The target is arsenate reductase from Actinomycetes.

Target sequence: MDSLLTTDACTLPTTDRPLRLAEFDDLFETSVHQAEFAGDLVRLQLTGEVGLEARVRDLAERESACCSFFTFELTGDDEHLTLDISVLPQHRDLLDDLAARARRLSA

Starting nanobody, numbered sequentially along the chain: QLQLVESGGGLVQAGGSMRLSCAASGTVEYYPAGWHRQAPGKQRELVAKISIYSERIDDSVKGRFTISRDNTKNTVYLQMNSLKVEDTAVYYCAAIEFFGGGKSYWGQGTQVTVSS

Co-folded model of the target and the binder:
């Protein structure tokens, strides 16, 4: 059984962590219009204003730089943007929770 | 920062039951949370975890332990049934953030001792 929780993988100052969650929540609330599983990954469909692709890429890259549970792949453009999110199989429950959060906030 | 406090541990006879509680200082609903244990001279190991939509119990205790959550009390529970001497350990509650490198929050631990 894998450890439930990573320790020491990457640490940010405490003040930075609420900002990351808030940034993803804002993205889900304002730009995501669909969140569905495609096999072992969650596929988010996004649309929004000019610059959406750059904003999402920046957010995903900043999260990835800290040994994130999540792997992000971004395709498309500002008008039709797809964000695919995956995890290692032992962390599937975290992906399920993220998908549910995205659906709740985008509804 | 989330603070976690375990309670409910103690001495119990083999075959008995015990419920551990993990009280959180804030909303625990949005944090993946769980229980680990560490027996003397062994590495800390996952026992059970709970998220918004799923629960997972380690195979070594499957069928004997269950995990649950009461969001109105910001509390996570570990119900332990059919206890065995090898379940003797310090039990730790833990929670993590989704983002920002998976920062972990840990309780101080509660001792469970199972006597034969």
């Amino acid at each position: 059984m894998d450890s439930l929780l990573t320790t020491d993988a990457c640490t940010l100052p405490t003040t930075d962590r609420p900002l990351r969650l808030a940034e993803f929540d804002d993205l889900f609330e304002t730009s995501v219009h669909q969140a569905e599983f495609a096999g072992d990954l969650v596929r988010l469909q996004l649309t929004g204003e000019v610059g959406l692709e750059a904003r999402v890429r920046d957010l995903a890259e900043r999260e990835s730089a800290c040994c994130s549970f999540f792997t992000f792949e971004l395709t498309g453009d500002d008008e039709h943007l797809t964000l695919d999110i995956s995890v290692l199989p032992q962390h599937r429950d975290l992906l399920d929770d993220l998908a549910a959060r995205a659906r709740r906030l985008s509804a | 920062q989330l603070q976690l406090v375990e309670s409910g541990g103690g001495l119990v006879q083999a075959g008995g039951s015990m419920r551990l509680s993990c009280a959180a200082s804030g909303t625990v609903e949005y944090y993946p949370a769980g229980w680990h244990r560490q027996a003397p001279g062994k590495q800390r190991e996952l026992v059970a975890k709970i998220s918004i939509y799923s629960e997972r119990i380690d195979d070594s205790v499957k069928g004997r332990f269950t995990i649950s959550r009461d969001n109105t009390k910001n509390t996570v529970y570990l119900q332990m049934n059919s206890l065995k001497v090898e379940d003797t350990a310090v039990y730790y509650c833990a929670a993590i953030e989704f983002f920002g490198g998976g920062k972990s929050y840990w309780g101080q631990g509660t001792q469970v001792t199972v006597s034969s």

Every structure and binding effect described here comes from computation rather than measurement.

The first design puts alanine in place of Ile52 in the binder's CDR2, and the prediction is a large gain in affinity. With isoleucine, the nanobody cannot be placed reliably on the target. With alanine it can, although Ala52 itself makes no consistent contact. The branched side chain may have obstructed the loop's approach. This design becomes the running best.

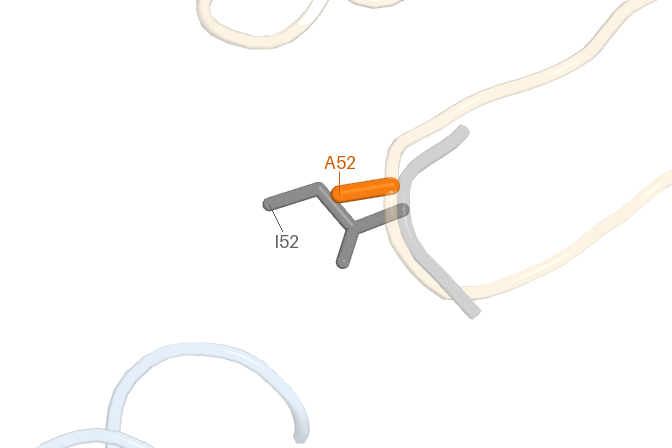
Alanine (orange) in place of Ile52 (gray), with the old binder laid onto the new pose; target residues, blue in other close-ups, are too distant to be drawn. In every panel, a dashed line is a polar contact in that particular model; some don't hold up in repeat predictions, and the text doesn't count them.

With arginine in place of Ser51, also in CDR2, predicted affinity falls sharply. The serine rests against the target's Asp97 and hydrogen-bonds to it, whereas the variant has no dependable binding mode. Arginine could in principle pair with aspartate, but it is probably too long for this space. Ser51 stays.

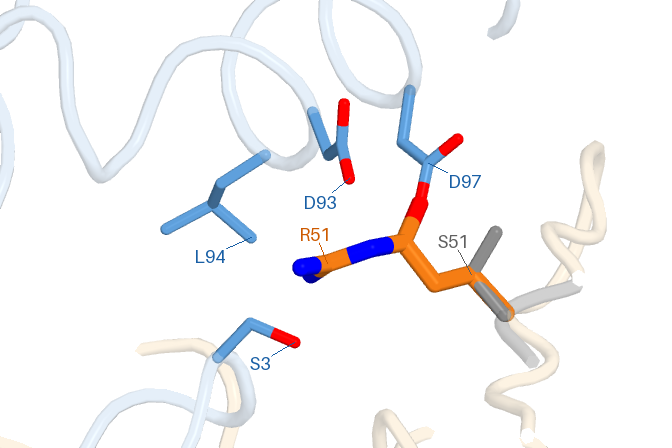
Arginine in place of Ser51, with target Ser3, Asp93, Leu94 and Asp97.

Computationally, the binder carrying tyrosine in place of Phe99 binds far less favorably than the running best. This CDR3 phenylalanine nestles among target Arg20, Leu21, Phe24, Glu63, Phe70 and Leu98. Tyrosine adds only a hydroxyl, yet the binder's placement becomes uncertain, suggesting that this largely nonpolar pocket accommodates the polar group poorly.

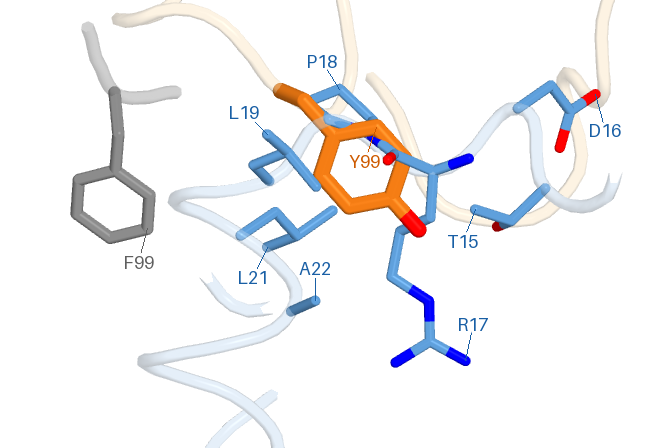
Tyrosine in place of Phe99, laid onto the earlier pose, with target Asp16, Arg17, Pro18 and Leu21.

Within CDR2, glutamine in place of Tyr53 greatly decreases the modelled affinity. The tyrosine lies against target Ala100, Arg101 and Arg104, and no convincing complex forms without it. A flexible amide probably cannot replace the broad surface that a ring offers these side chains.

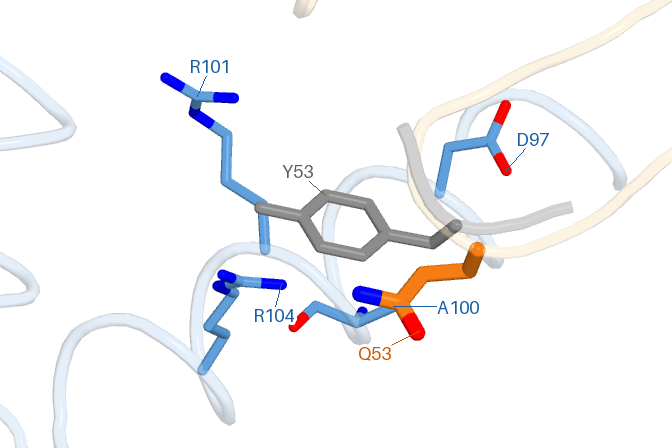
Glutamine in place of Tyr53, laid onto the earlier pose, with target Asp97, Ala100, Arg101 and Arg104.

Carrying isoleucine in place of Tyr30 in CDR1, the modelled complex appears much less stable than the running best. Tyr30 spans target Asp16, Arg17, Pro18 and Leu21, while the isoleucine variant finds no settled position. Hydrophobic character alone seems insufficient here.

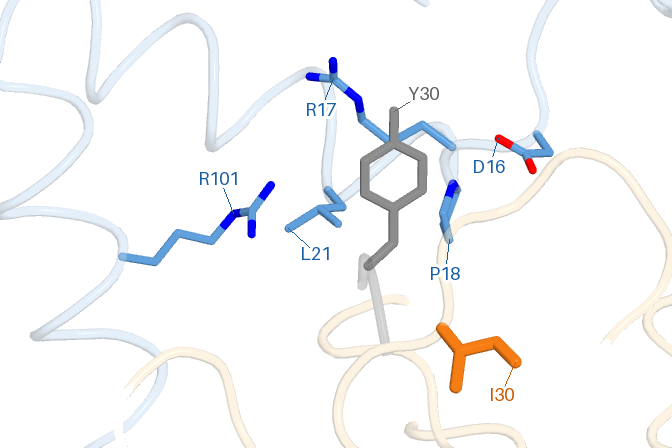
Isoleucine in place of Tyr30, laid onto the earlier pose, with target Asp16, Arg17, Pro18 and Leu21.

Phenylalanine in place of Gly102 in CDR3 is predicted to weaken binding greatly. Glycine only grazes target Phe69, whereas the new ring contacts Leu5, Cys67, Phe69 and Leu94. However, the binder shifts. Its Glu29 gains a salt bridge to target Arg104, while its Thr27 and Tyr30 let go of target Asp16. The extra local packing apparently comes at the expense of the overall fit.

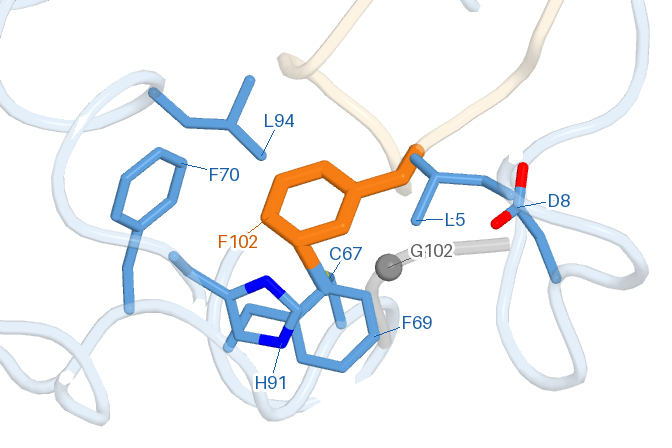
Phenylalanine in place of Gly102, with target Leu5, Cys67, Phe69 and Leu94.

For glutamate in place of the neighboring Gly101, the computed result is a large loss in affinity. The glycine forms a backbone-to-backbone hydrogen bond with target Cys66, and the variant cannot be positioned with confidence. Such a close approach may leave no room for a charged side chain.

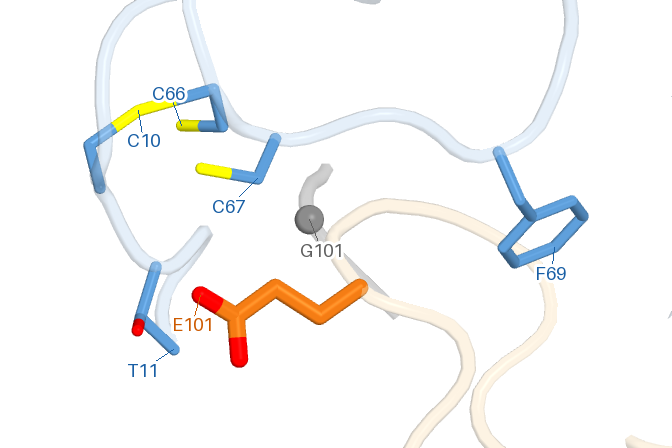
Glutamate in place of Gly101, with target Cys10, Thr11, Cys66, Cys67 and Phe69.

With serine in place of Pro32 in CDR1, predicted affinity increases. Proline presses against target Leu94, while serine only brushes Asp93 and Leu94, so direct contact does not explain the gain. Elsewhere, the backbone of binder Ser54 gains a hydrogen bond to target Asp97, perhaps because removing the rigid proline lets the loops adjust. The running best now carries Ser32 and Ala52.

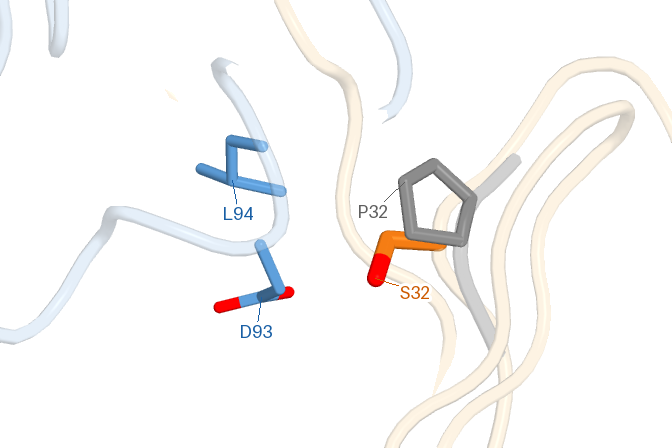
Serine in place of Pro32, with target Asp93 and Leu94.

The binder carrying leucine in place of Tyr53 and serine in place of Arg56 is computed to bind far less favorably than the running best. Tyr53 at this stage touches target Asp97, Ala100, Arg101 and Arg104, and its backbone hydrogen-bonds to Asp97. Leucine reaches only Ala100. Serine gives up Arg56's salt bridge to target Asp93, and the binder moves. Either mutation, or both, could be responsible.

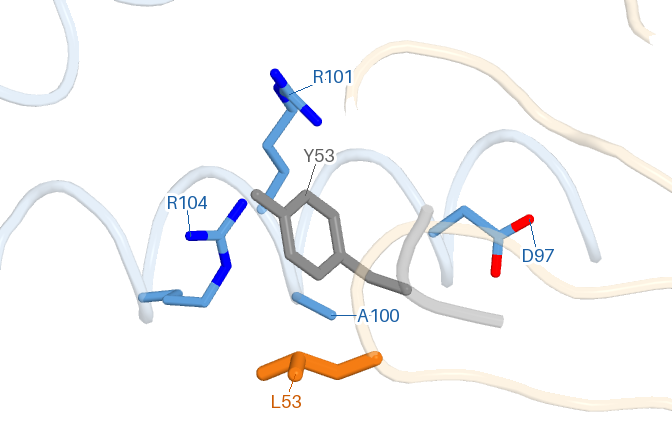
Leucine in place of Tyr53, with target Asp97, Ala100, Arg101 and Arg104.

Together, arginine in place of Tyr53 and leucine in place of Phe98 decrease the binder's expected affinity. Arg53 retains only the contact with target Ala100, and binder Ser54 loses its backbone hydrogen bond to target Asp97. In CDR3, the leucine still touches Asp97 but exchanges target Leu94 for target Phe70 and Leu98. This design alone cannot separate the two effects.

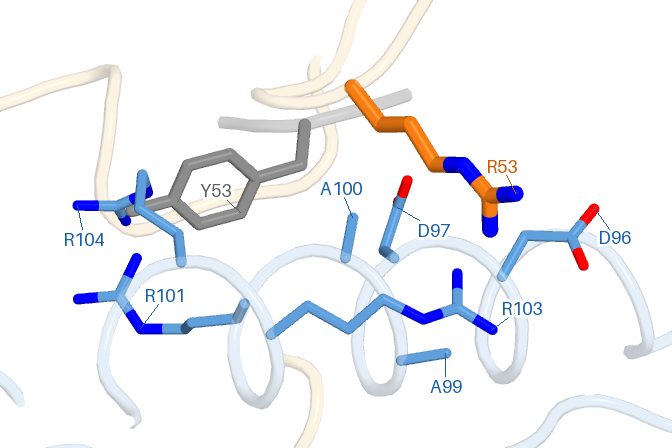
Arginine in place of Tyr53 in the double mutant, with target Asp97, Ala100, Arg101 and Arg104.

Carrying arginine in place of Tyr53 alone, the modelled complex appears far less stable than the running best. The binder shifts, CDR1 loses its contacts with target Asp16, and Arg53 lands against target Phe37 and Asp96, near the like-charged Arg92. A positive charge probably suits the original site beside target Arg101 and Arg104 poorly. The preceding design's milder loss suggests that its leucine cushions this mutation.

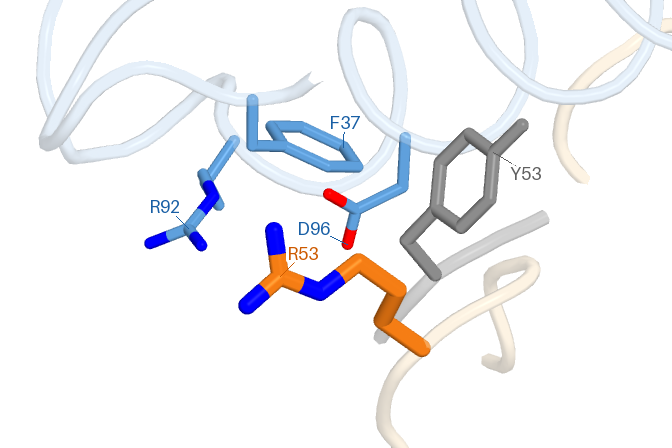
Arginine in place of Tyr53, with the old binder laid onto the new pose, beside target Phe37, Arg92 and Asp96.

Aspartate in place of Tyr30 is predicted to leave binding about as it is. Of the tyrosine's target partners, aspartate keeps only Leu21, but it adds a salt bridge to Arg101. The binder shifts, losing hydrogen bonds from its Thr27 to target Asp16 and from its Ser51 to target Asp97. The new charge pair may offset these losses. The running best keeps Tyr30.

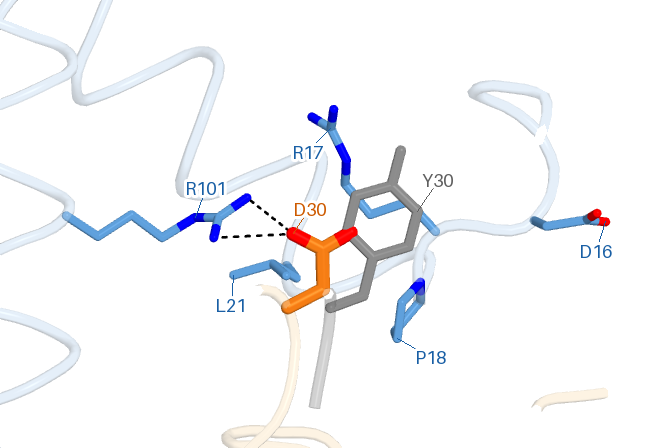
Aspartate in place of Tyr30, with target Asp16, Pro18, Leu21 and Arg101.

For leucine in place of Tyr31 in CDR1, the prediction is a steep loss in affinity. The tyrosine sits against target Pro18, a common pairing of rings, while leucine finds no stable partner. The binder repositions, and although its Glu97 gains a salt bridge to target Arg17, its Thr27 and Tyr30 lose target Asp16. Tyr31 may help hold CDR1 in register.

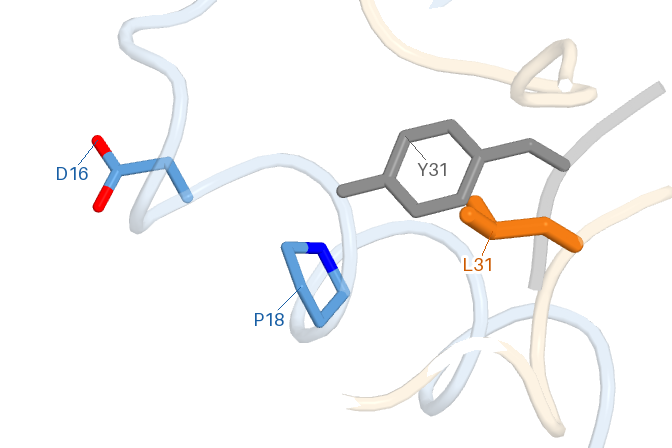
Leucine in place of Tyr31, with target Asp16 and Pro18.

With asparagine in place of Ser51, modelled affinity drops greatly. Asparagine still touches target Asp97 but lacks serine's hydrogen bond to it. The binder shifts, forming new contacts elsewhere while CDR1 loses its hold on target Asp16. As with arginine, added bulk is a plausible cause.

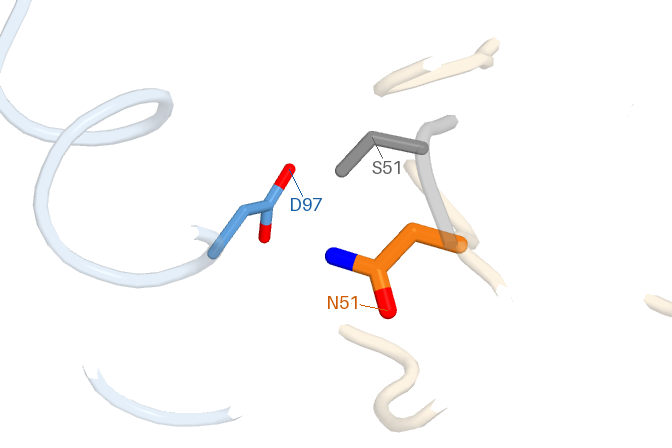
Asparagine in place of Ser51, with target Asp97.

Computationally, the binder carrying isoleucine in place of Lys49 and methionine in place of Phe98 binds much less favorably than the running best. Lys49 in CDR2 forms a salt bridge with target Asp93, and Phe98 lies against target Leu94 and Asp97. The variant has no well-defined placement. Losing the charge pair could explain this, but neither mutation is tested alone.

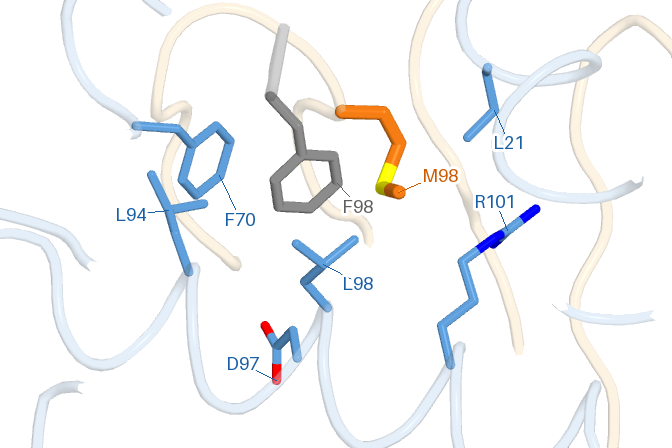
Methionine in place of Phe98 in the Ile49 design, with target Phe70, Leu94, Asp97 and Leu98.

Within the binder, glycine in place of Ser51 together with methionine in place of Phe98 increases predicted affinity. Gly51 gives up serine's hydrogen bond and only skims target Asp97. Met98 contacts target Phe70 instead of Leu94 and Asp97, and binder Arg56 loses its salt bridge to target Asp93. A smaller residue and a more flexible one may improve the fit, though neither can be credited separately. Since methionine is tolerated here, Ile49 becomes the likelier cause of the preceding loss. Gly51 and Met98 are both kept.

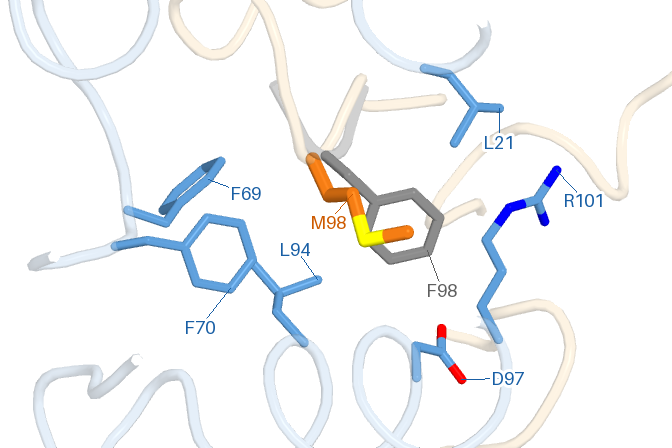
Methionine in place of Phe98 in the Gly51 design, with target Phe69, Phe70, Leu94 and Asp97.

The best design overall carries Ser32, Gly51, Ala52 and Met98, and is predicted to bind far better than the starting nanobody.

Its sequence is: QLQLVESGGGLVQAGGSMRLSCAASGTVEYYSAGWHRQAPGKQRELVAKIGAYSERIDDSVKGRFTISRDNTKNTVYLQMNSLKVEDTAVYYCAAIEMFGGGKSYWGQGTQVTVSS

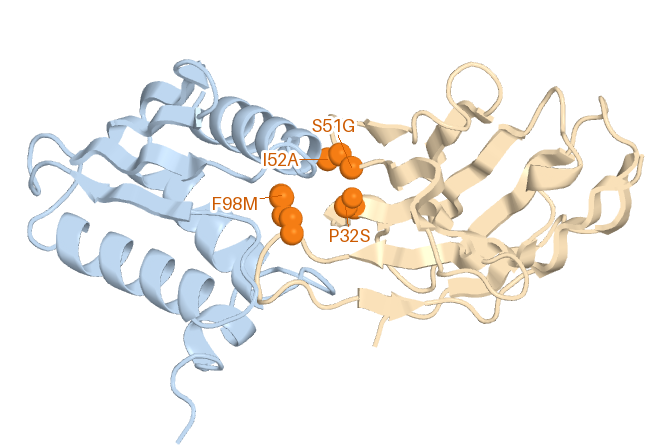
The whole final complex, with the target pale blue, the binder pale orange and the side chains that differ from the start as orange spheres.

Against this target, the predictions favor aromatic anchors in all three binder loops. In CDR3, Phe99 fills the pocket around target Leu21, Phe24, Phe70 and Leu98. Nearby, the binder's nonpolar Ile96 and Met98 meet target Phe69 and Phe70. In CDR2, Tyr53 covers target Ala100, Arg101 and Arg104. In CDR1, Tyr30 and Tyr31 rest on the target loop around Pro18, although aspartate is a comparable alternative at position 30.

The target's acidic residues call for polar partners. Its Asp16 takes hydrogen bonds from binder Thr27, its Glu63 from the backbone of binder Gly100, and its Asp97 from the backbone of binder residues 52 to 54. Its Asp93 pairs with the positive charge of binder Lys49.

Between these anchors, the predictions favor small residues: serine at 32, glycine or serine at 51, alanine at 52, and glycine at 101 and 102. They disfavor bulk at the small CDR2 and CDR3 positions, a hydroxyl on Phe99, isoleucine at 30, and loss of the ring at 31 or 53. New contacts that come with displacing the binder bring no predicted gain.